The target is a DUF2283 domain-containing protein from Brevibacillus.

Target sequence: MDIHNHAALMEILEKAYVNQQVQITYTDWEGDEQEDEVVTTFRGTLLGVSLVDNEFEEKDLALRFLEDDDEVELLMEIPADEQDLGVSEEQLVRIFGTEAELVLAK

Starting nanobody, numbered sequentially along the chain: QLQLVESGGGLVQAGGSLRLSCTASGSNYKSGWFRQGPGKEREFVASIRTKSGNTYYVDSVKGRFTISRDNAKNTLYLQMNSLKSEDTAVYYCAAKTKTRSSSETHWGKGTRVTVSS

A model of the two together, with the target as the first chain:
Amino acid sequence: MDIHNHAALMEILEKAYVNQQVQITYTDWEGDEQEDEVVTTFRGTLLGVSLVDNEFEEKDLALRFLEDDDEVELLMEIPADEQDLGVSEEQLVRIFGTEAELVLAK
Amino acid sequence: QLQLVESGGGLVQAGGSLRLSCTASGSNYKSGWFRQGPGKEREFVASIRTKSGNTYYVDSVKGRFTISRDNAKNTLYLQMNSLKSEDTAVYYCAAKTKTRSSSETHWGKGTRVTVSS
């Protein structure tokens, strides 16, 4: 199922993924000075999500996870333009950010 | 600390052109131009993503303004053509830096553009 509006994305995350243990794959295409991309993977429970506007007129998607006893935060800028925000499958959501991609898998 | 230095502002007649420059002291993943006209709030003008080069513009400047970037010089440009009196403003360079869990917007001090007649 294609996700093409912010409300639908947040509903999927809040209703289907919050309080679920997930495998996280976060791919940052900006990378650092030594690599073209940086991939972060871990397993944790999604505690909460938020979506707020930023100064460059895009949106900041913030996610909080519990990895063992530690809170881990991710922040990913996603487009304000509601057109191809992600793909939801039965056990997986893929979210397309402006400079990164996030995959949560149950 | 990321520092941004704008230049190229000035006085120009309507229909004229100006080119703004902004040199950054370090890396960023997105940069752009904002402006603040007399008695108005600061507004977005244009942005460019550092790696992809994708550009975005506010509707009022589409077709007249062109944002570009020289990555080797870490320098951002705004070519402003067909200037109108409503383009009169202080123009600010801005750049975003990020970590995995946070982002920050850095601002230049601004350069004044005045469009007369």

Every structure described here, and every gain, loss or lack of change in binding, is a computational estimate rather than a measurement.

## Trial 1: Serine 101 to lysine

In silico, mutating the binder's serine 101 to lysine should lower affinity. Serine rests against the target's Glu73, and lysine does the same without forming the salt bridge its charge might suggest. The binder's Arg49 even gains a hydrogen bond to target Thr98, so the contacts do not explain the loss. The starting sequence remains the working design.

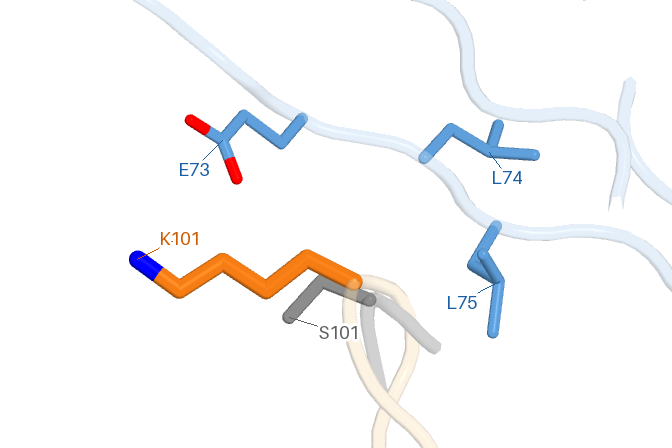
Serine 101 (gray) to lysine (orange), with target Glu73, Leu74 and Leu75 in blue. Only one of the repeated predictions is pictured each time, with dashes for its possible hydrogen bonds; some don't hold up in repeat predictions, and the text doesn't count them.

## Trial 2: Arginine 100 to phenylalanine

Here the mutation is arginine 100 to phenylalanine, and the result is a predicted tighter binder than the working design. Arginine lies against the target's Tyr26, Thr40 and Leu74, with a main-chain hydrogen bond to Leu75. Phenylalanine keeps all of this and also reaches target Phe42, Val72 and Glu73. This largely nonpolar strand surface probably suits an aromatic ring better than a charged guanidinium group.

Elsewhere, binder Ser27 settles against target Glu33, and the backbone of binder Thr50 hydrogen-bonds to target Glu30. Phe100 is carried forward.

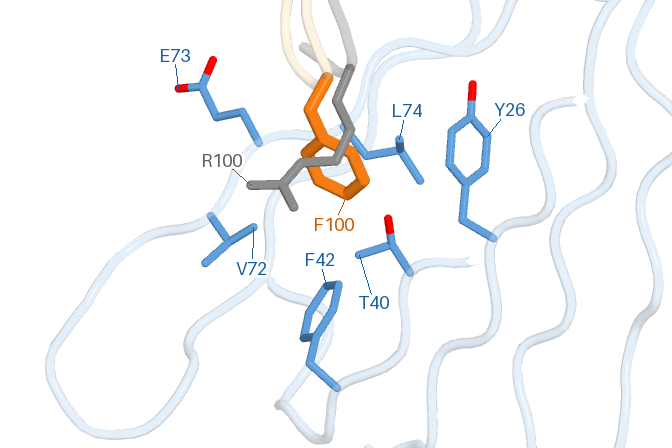
Arginine 100 to phenylalanine, with target Tyr26, Thr40, Phe42, Val72, Glu73 and Leu74.

## Trial 3: Lysine 96 to arginine

Changing lysine 96 to arginine makes the nanobody bind worse in the model. Lysine touches the target's Phe56 and pairs with its Glu77. Arginine keeps Phe56 and adds Asn54, but forms its salt bridges with target Glu55 and Asp60 instead. The binder's Arg49 picks up Glu77, while its Lys30 loses a bridge to target Glu58. Although the charge is conserved, the larger head group seems to rearrange the surrounding ion pairs unfavorably. Lys96 stays.

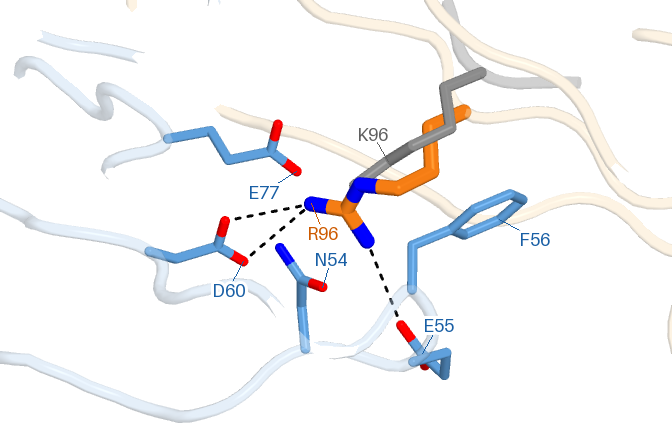
Lysine 96 to arginine, with target Asn54, Glu55, Phe56, Asp60 and Glu77.

## Trial 4: Tyrosine 29 to histidine

With tyrosine 29 mutated to histidine, the binder is expected to underperform the working design. Tyrosine lies against the target's Glu30, Glu77 and Glu99 and hydrogen-bonds to Glu77. Histidine offers only a hydrogen bond to Glu99, and the binder's neighboring Lys30 loses its salt bridge to that glutamate. The smaller ring probably cannot cover the same acidic surface, and tyrosine is retained.

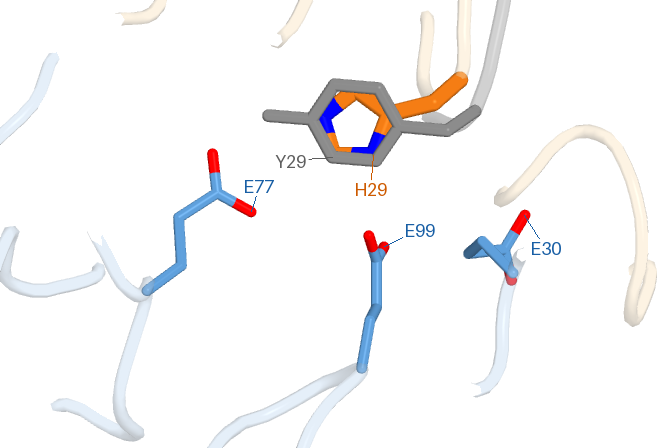
Tyrosine 29 to histidine, with target Glu30, Glu77 and Glu99.

## Trial 5: Arginine 49 to tyrosine

Mutating arginine 49 to tyrosine should leave computed affinity about the same. Arginine touches the target's Glu30 and forms salt bridges with Glu58 and Glu99. Tyrosine instead hydrogen-bonds to target Glu77 and Thr98 and lies against Thr98 and Glu99, while the binder's Tyr29 loses its hold on Glu77 and Glu99. The gains and losses appear to cancel, and the working design keeps arginine.

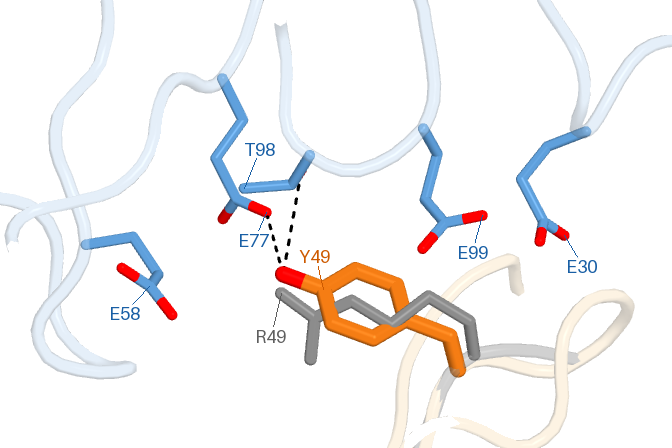
Arginine 49 to tyrosine, with target Glu30, Glu58, Glu77, Thr98 and Glu99.

## Trial 6: Alanine 94 to tyrosine

In silico, alanine 94 to tyrosine should lower affinity sharply. Both side chains touch the target's Phe56, but with tyrosine present, that ring loses contact with the binder's Lys30 and Ser47 and meets its Thr105 and Trp107 instead. My reading is that alanine's methyl group leaves room for Phe56, whereas a bulky ring pushes it out of its seat. Ala94 stays.

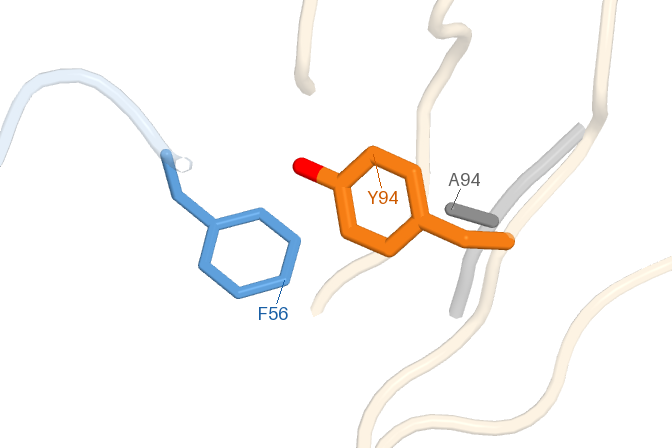
Alanine 94 to tyrosine, with target Phe56.

## Trial 7: Serine 101 to lysine, beside Phe100

Serine 101 to lysine is now evaluated with Phe100 in place, and the result is a predicted much looser binder than the working design. Serine sits against the target's Glu73, whereas lysine only grazes Glu73 and Leu75. The binder's Arg49 and Thr50 also lose their contacts with target Glu30. In neither background does lysine form a salt bridge, which suggests that its extra length and charge earn nothing here. Serine is kept.

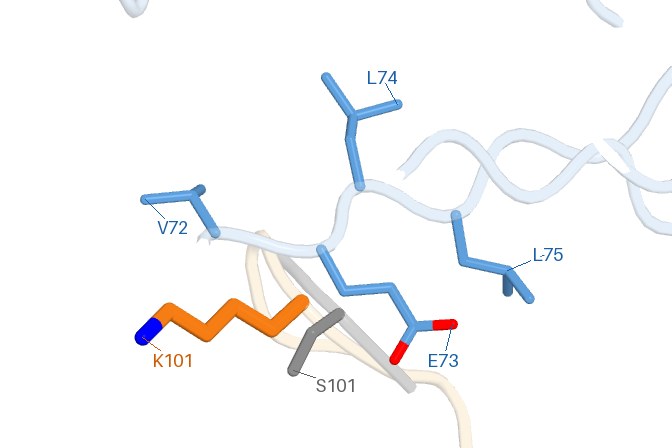
Serine 101 to lysine, with target Val72, Glu73, Leu74 and Leu75.

## Trial 8: Threonine 105 to valine

Changing threonine 105 to valine makes little difference to modelled binding. Threonine's hydrogen bond to the target's Glu55 gives way to a nonpolar contact with its Phe56. The two side chains have nearly the same branched shape, so either the hydrogen bond is worth little or the new contact repays it. The working design retains threonine.

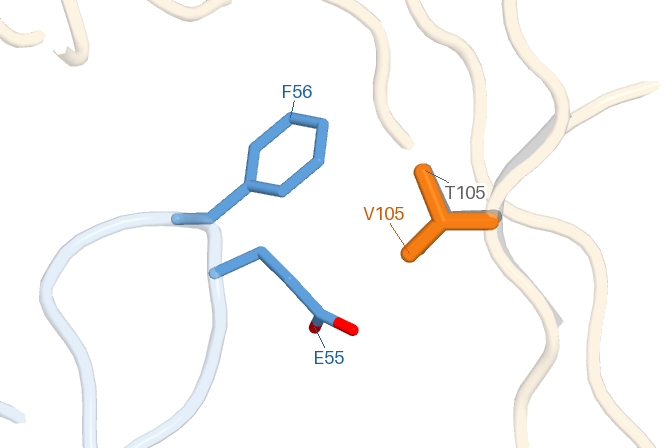
Threonine 105 to valine, with target Glu55 and Phe56.

## Trial 9: Threonine 50 to serine

With threonine 50 mutated to serine, the binder is expected to track the working design closely. Either residue hydrogen-bonds to the target's Glu30 through its own backbone, which probably explains why the methyl group is dispensable. The binder's Lys51 gains contact with target Trp29 to no evident benefit, and the mutation is not carried forward.

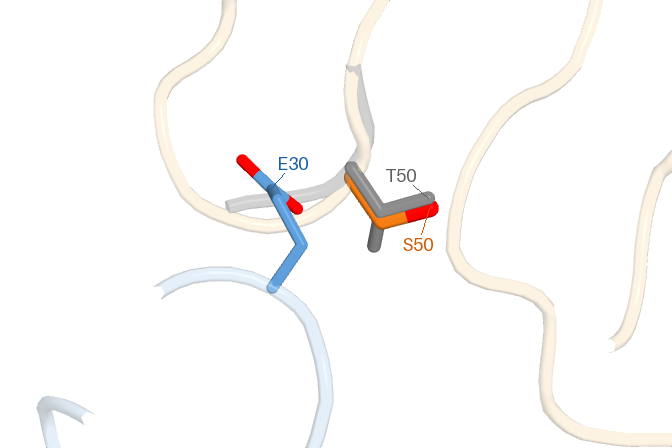
Threonine 50 to serine, with target Glu30.

## Trial 10: Phenylalanine 100 to proline

Mutating phenylalanine 100 to proline is predicted to reduce affinity. The main-chain hydrogen bond with the target's Leu75 survives, but the ring's contacts with target Tyr26, Thr40, Phe42, Val72, Glu73 and Leu74 all disappear. Proline is nonpolar, yet it folds back onto its own backbone and presumably cannot reach across this patch. Phe100 stays.

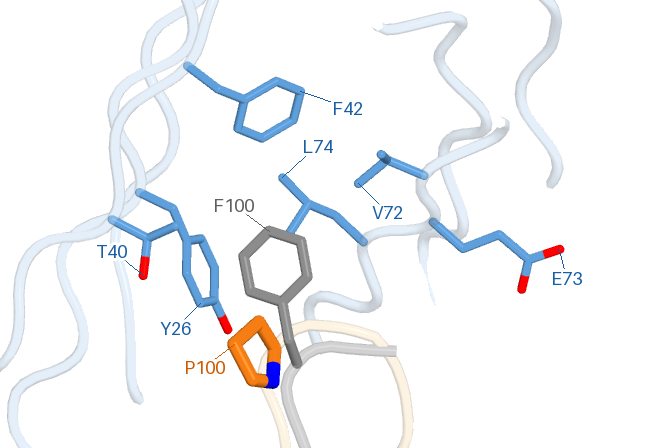
Phenylalanine 100 to proline, with target Tyr26, Thr40, Phe42, Val72, Glu73 and Leu74.

## Trial 11: Phenylalanine 100 to threonine

By calculation, phenylalanine 100 to threonine should lower affinity greatly. Again only the backbone bond to the target's Leu75 remains, and the binder's Tyr29 and Arg49 also come away from target Glu30. Taken with arginine and proline, this suggests that the site rewards both reach and a broad nonpolar face, and threonine has neither. The working design is unchanged.

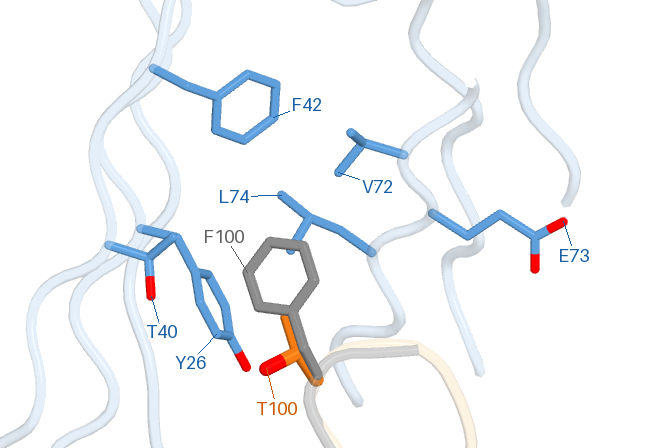
Phenylalanine 100 to threonine, with target Tyr26, Thr40, Phe42, Val72, Glu73 and Leu74.

## Trial 12: Serine 27 to tryptophan

Here the mutation is serine 27 to tryptophan, and the result is a predicted tighter binder than the working design. Serine touches and hydrogen-bonds to the target's Glu33 alone. Tryptophan gives up that bond but spreads along the target loop, over Gly31, Asp32 and Glu33.

Glycine leaves the main chain exposed, so a flat indole can lie close even on an acidic loop. That broader contact probably outweighs both the lost serine bond and the loss of binder Thr50's backbone bond to target Glu30. Trp27 joins Phe100 in the working design.

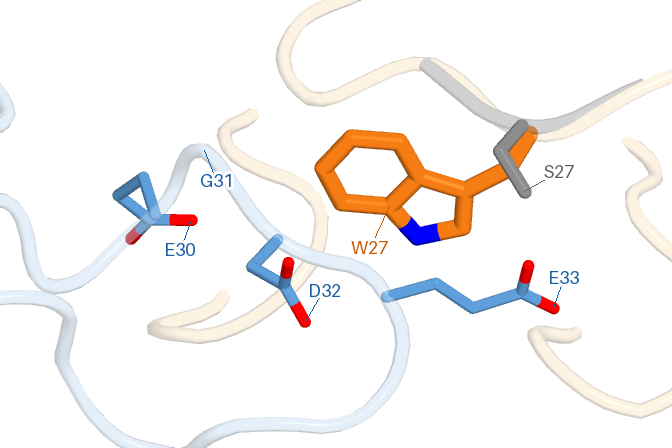
Serine 27 to tryptophan, with target Glu30, Gly31, Asp32 and Glu33.

## Trial 13: Serine 31 to methionine

Changing serine 31 to methionine makes the nanobody bind worse in the model. Neither residue does more than brush the target's Phe56. The differences lie elsewhere: binder Arg49 trades contact with target Glu30 for Thr98, and binder Lys51 shifts its hydrogen bonding from the backbone of target Asp32 to that of Trp29 and Asp36. These exchanges give no clear reason for the loss. Ser31 stays.

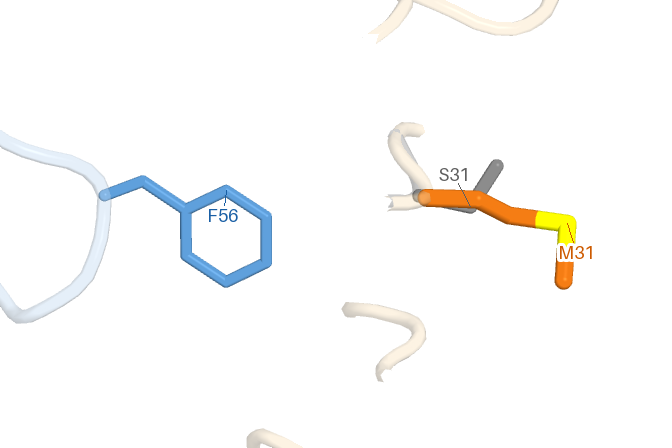
Serine 31 to methionine, with target Phe56.

## Trial 14: Lysine 96 to arginine, with Trp27 present

With lysine 96 mutated to arginine in this background, the binder is expected to fall far short of the working design. Arginine now keeps lysine's contacts with the target's Phe56 and Glu77, adding contact with Asn54 and salt bridges to Glu55 and Asp60. However, binder Lys30 loses its bridges to target Glu58 and Glu99. Both arginine trials separate Lys30 from Glu58, so the damage may lie in the neighboring network. Lysine is retained.

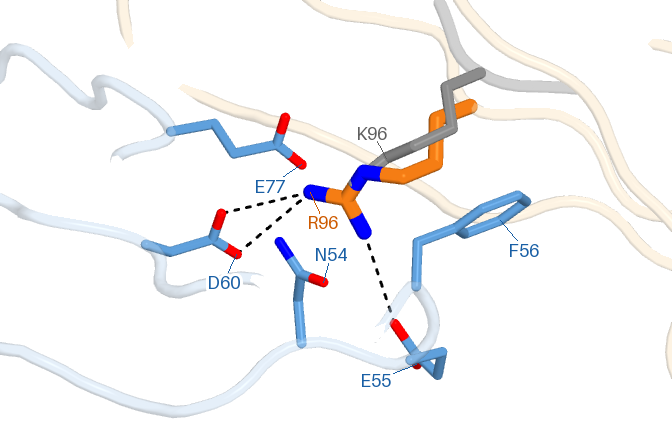
Lysine 96 to arginine, with target Asn54, Glu55, Phe56, Asp60 and Glu77.

## Trial 15: Serine 47 to tyrosine

Mutating serine 47 to tyrosine is predicted to reduce affinity. Tyrosine preserves serine's contact with the target's Phe56 and extends to hydrogen-bond with its Glu58. Meanwhile, the binder's Lys30 and Arg49 both lose their salt bridges to Glu58, and its Tyr29 loses the hydrogen bond to target Glu77. The neutral ring seems to displace better, charged partners. Ser47 stays.

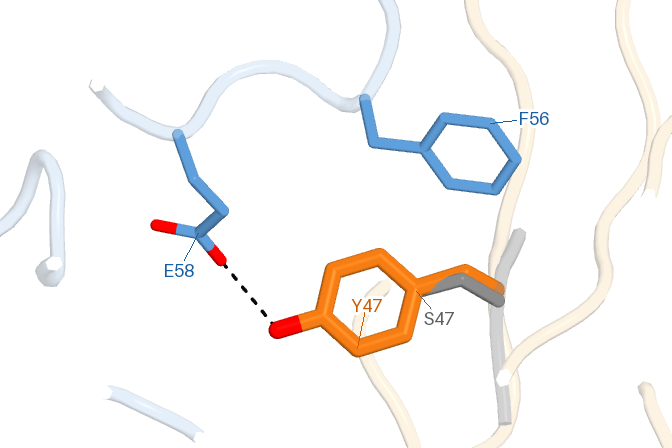
Serine 47 to tyrosine, with target Phe56 and Glu58.

## Trial 16: Tyrosine 29 to histidine, with Trp27 present

In silico, tyrosine 29 to histidine should lower affinity steeply in this background. Where tyrosine engages the target's Glu30, Glu77 and Glu99, histidine merely skims the loop at Glu30, Gly31 and Asp32. Binder Lys30 again loses its salt bridge to target Glu99. Both histidine trials suggest that tyrosine supports its neighbor as well as making contacts of its own, and it is kept.

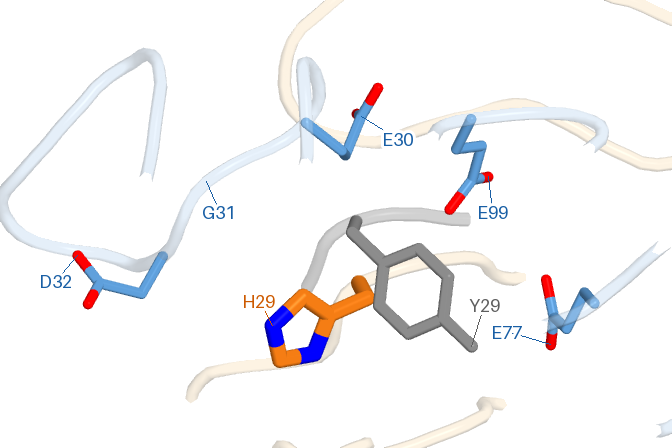
Tyrosine 29 to histidine, with target Glu30, Gly31, Asp32, Glu77 and Glu99.

## Trial 17: Tryptophan 27 to lysine

The mutation under evaluation is tryptophan 27 to lysine, and it gives a predicted looser binder than the working design. Lysine still touches the target's Glu33 but abandons Gly31 and Asp32, and it forms no salt bridge despite the acidic surroundings. As the comparison with serine also suggests, covering this loop seems to matter more than offering it a polar partner. Trp27 stays.

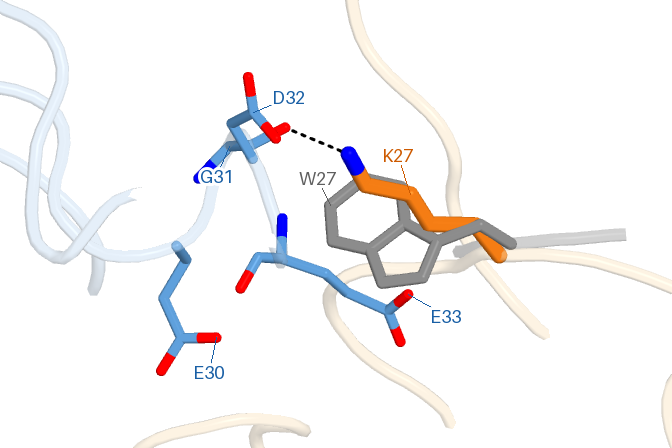
Tryptophan 27 to lysine, with target Glu30, Gly31, Asp32 and Glu33.

## Trial 18: Threonine 105 to histidine

Changing threonine 105 to histidine makes modelled binding far worse. Histidine keeps the hydrogen bond to the target's Glu55 and also presses against Glu55 and Phe56, so the contacts alone do not account for the result. Since valine is tolerated, the position may need a compact, branched side chain. Threonine is retained.

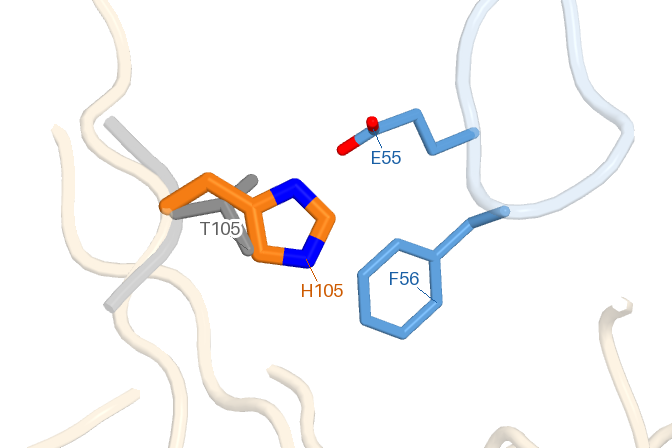
Threonine 105 to histidine, with target Glu55 and Phe56.

## The resulting design

The best design overall combines arginine 100 to phenylalanine with serine 27 to tryptophan. It is predicted to bind far better than the starting nanobody, and its interface is modelled with confidence.

Final sequence: QLQLVESGGGLVQAGGSLRLSCTASGWNYKSGWFRQGPGKEREFVASIRTKSGNTYYVDSVKGRFTISRDNAKNTLYLQMNSLKSEDTAVYYCAAKTKTFSSSETHWGKGTRVTVSS

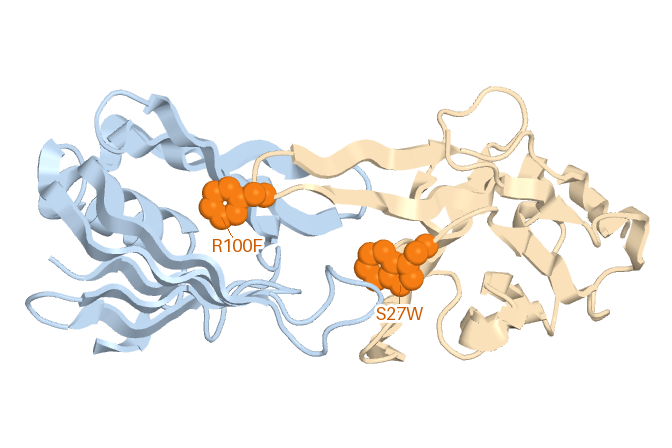
The whole complex, with the target pale blue, the binder pale orange and the binder's mutated Trp27 and Phe100 as orange spheres.

## What this target wants from a binder

Although the target is strongly acidic, the predictions favor aromatic side chains at binder positions 100 and 27. Phenylalanine at 100 covers the strand surface around the target's Tyr26, Phe42 and Leu74, while tryptophan at 27 lies along its loop from Gly31 to Glu33. The smaller or positively charged residues tried at these positions fare worse.

Around the target's Phe56, the models favor compact residues at binder positions 47, 94 and 105, alongside the existing Phe34 and Phe44. Against target Glu58, Glu77 and Glu99, they favor keeping the binder's Tyr29 and Lys96. Its Lys30 also appears central, though that is inferred from its contacts, since it is never mutated. There is some latitude on the binder for tyrosine at 49, serine at 50 or valine at 105, each tried singly.

The predictions argue against adding rings around target Phe56, lengthening binder Ser31 to methionine or Ser101 to lysine, and assuming that a nearby glutamate will reward a positive charge. They also disfavor new contacts that come at the expense of binder Lys30's salt bridges.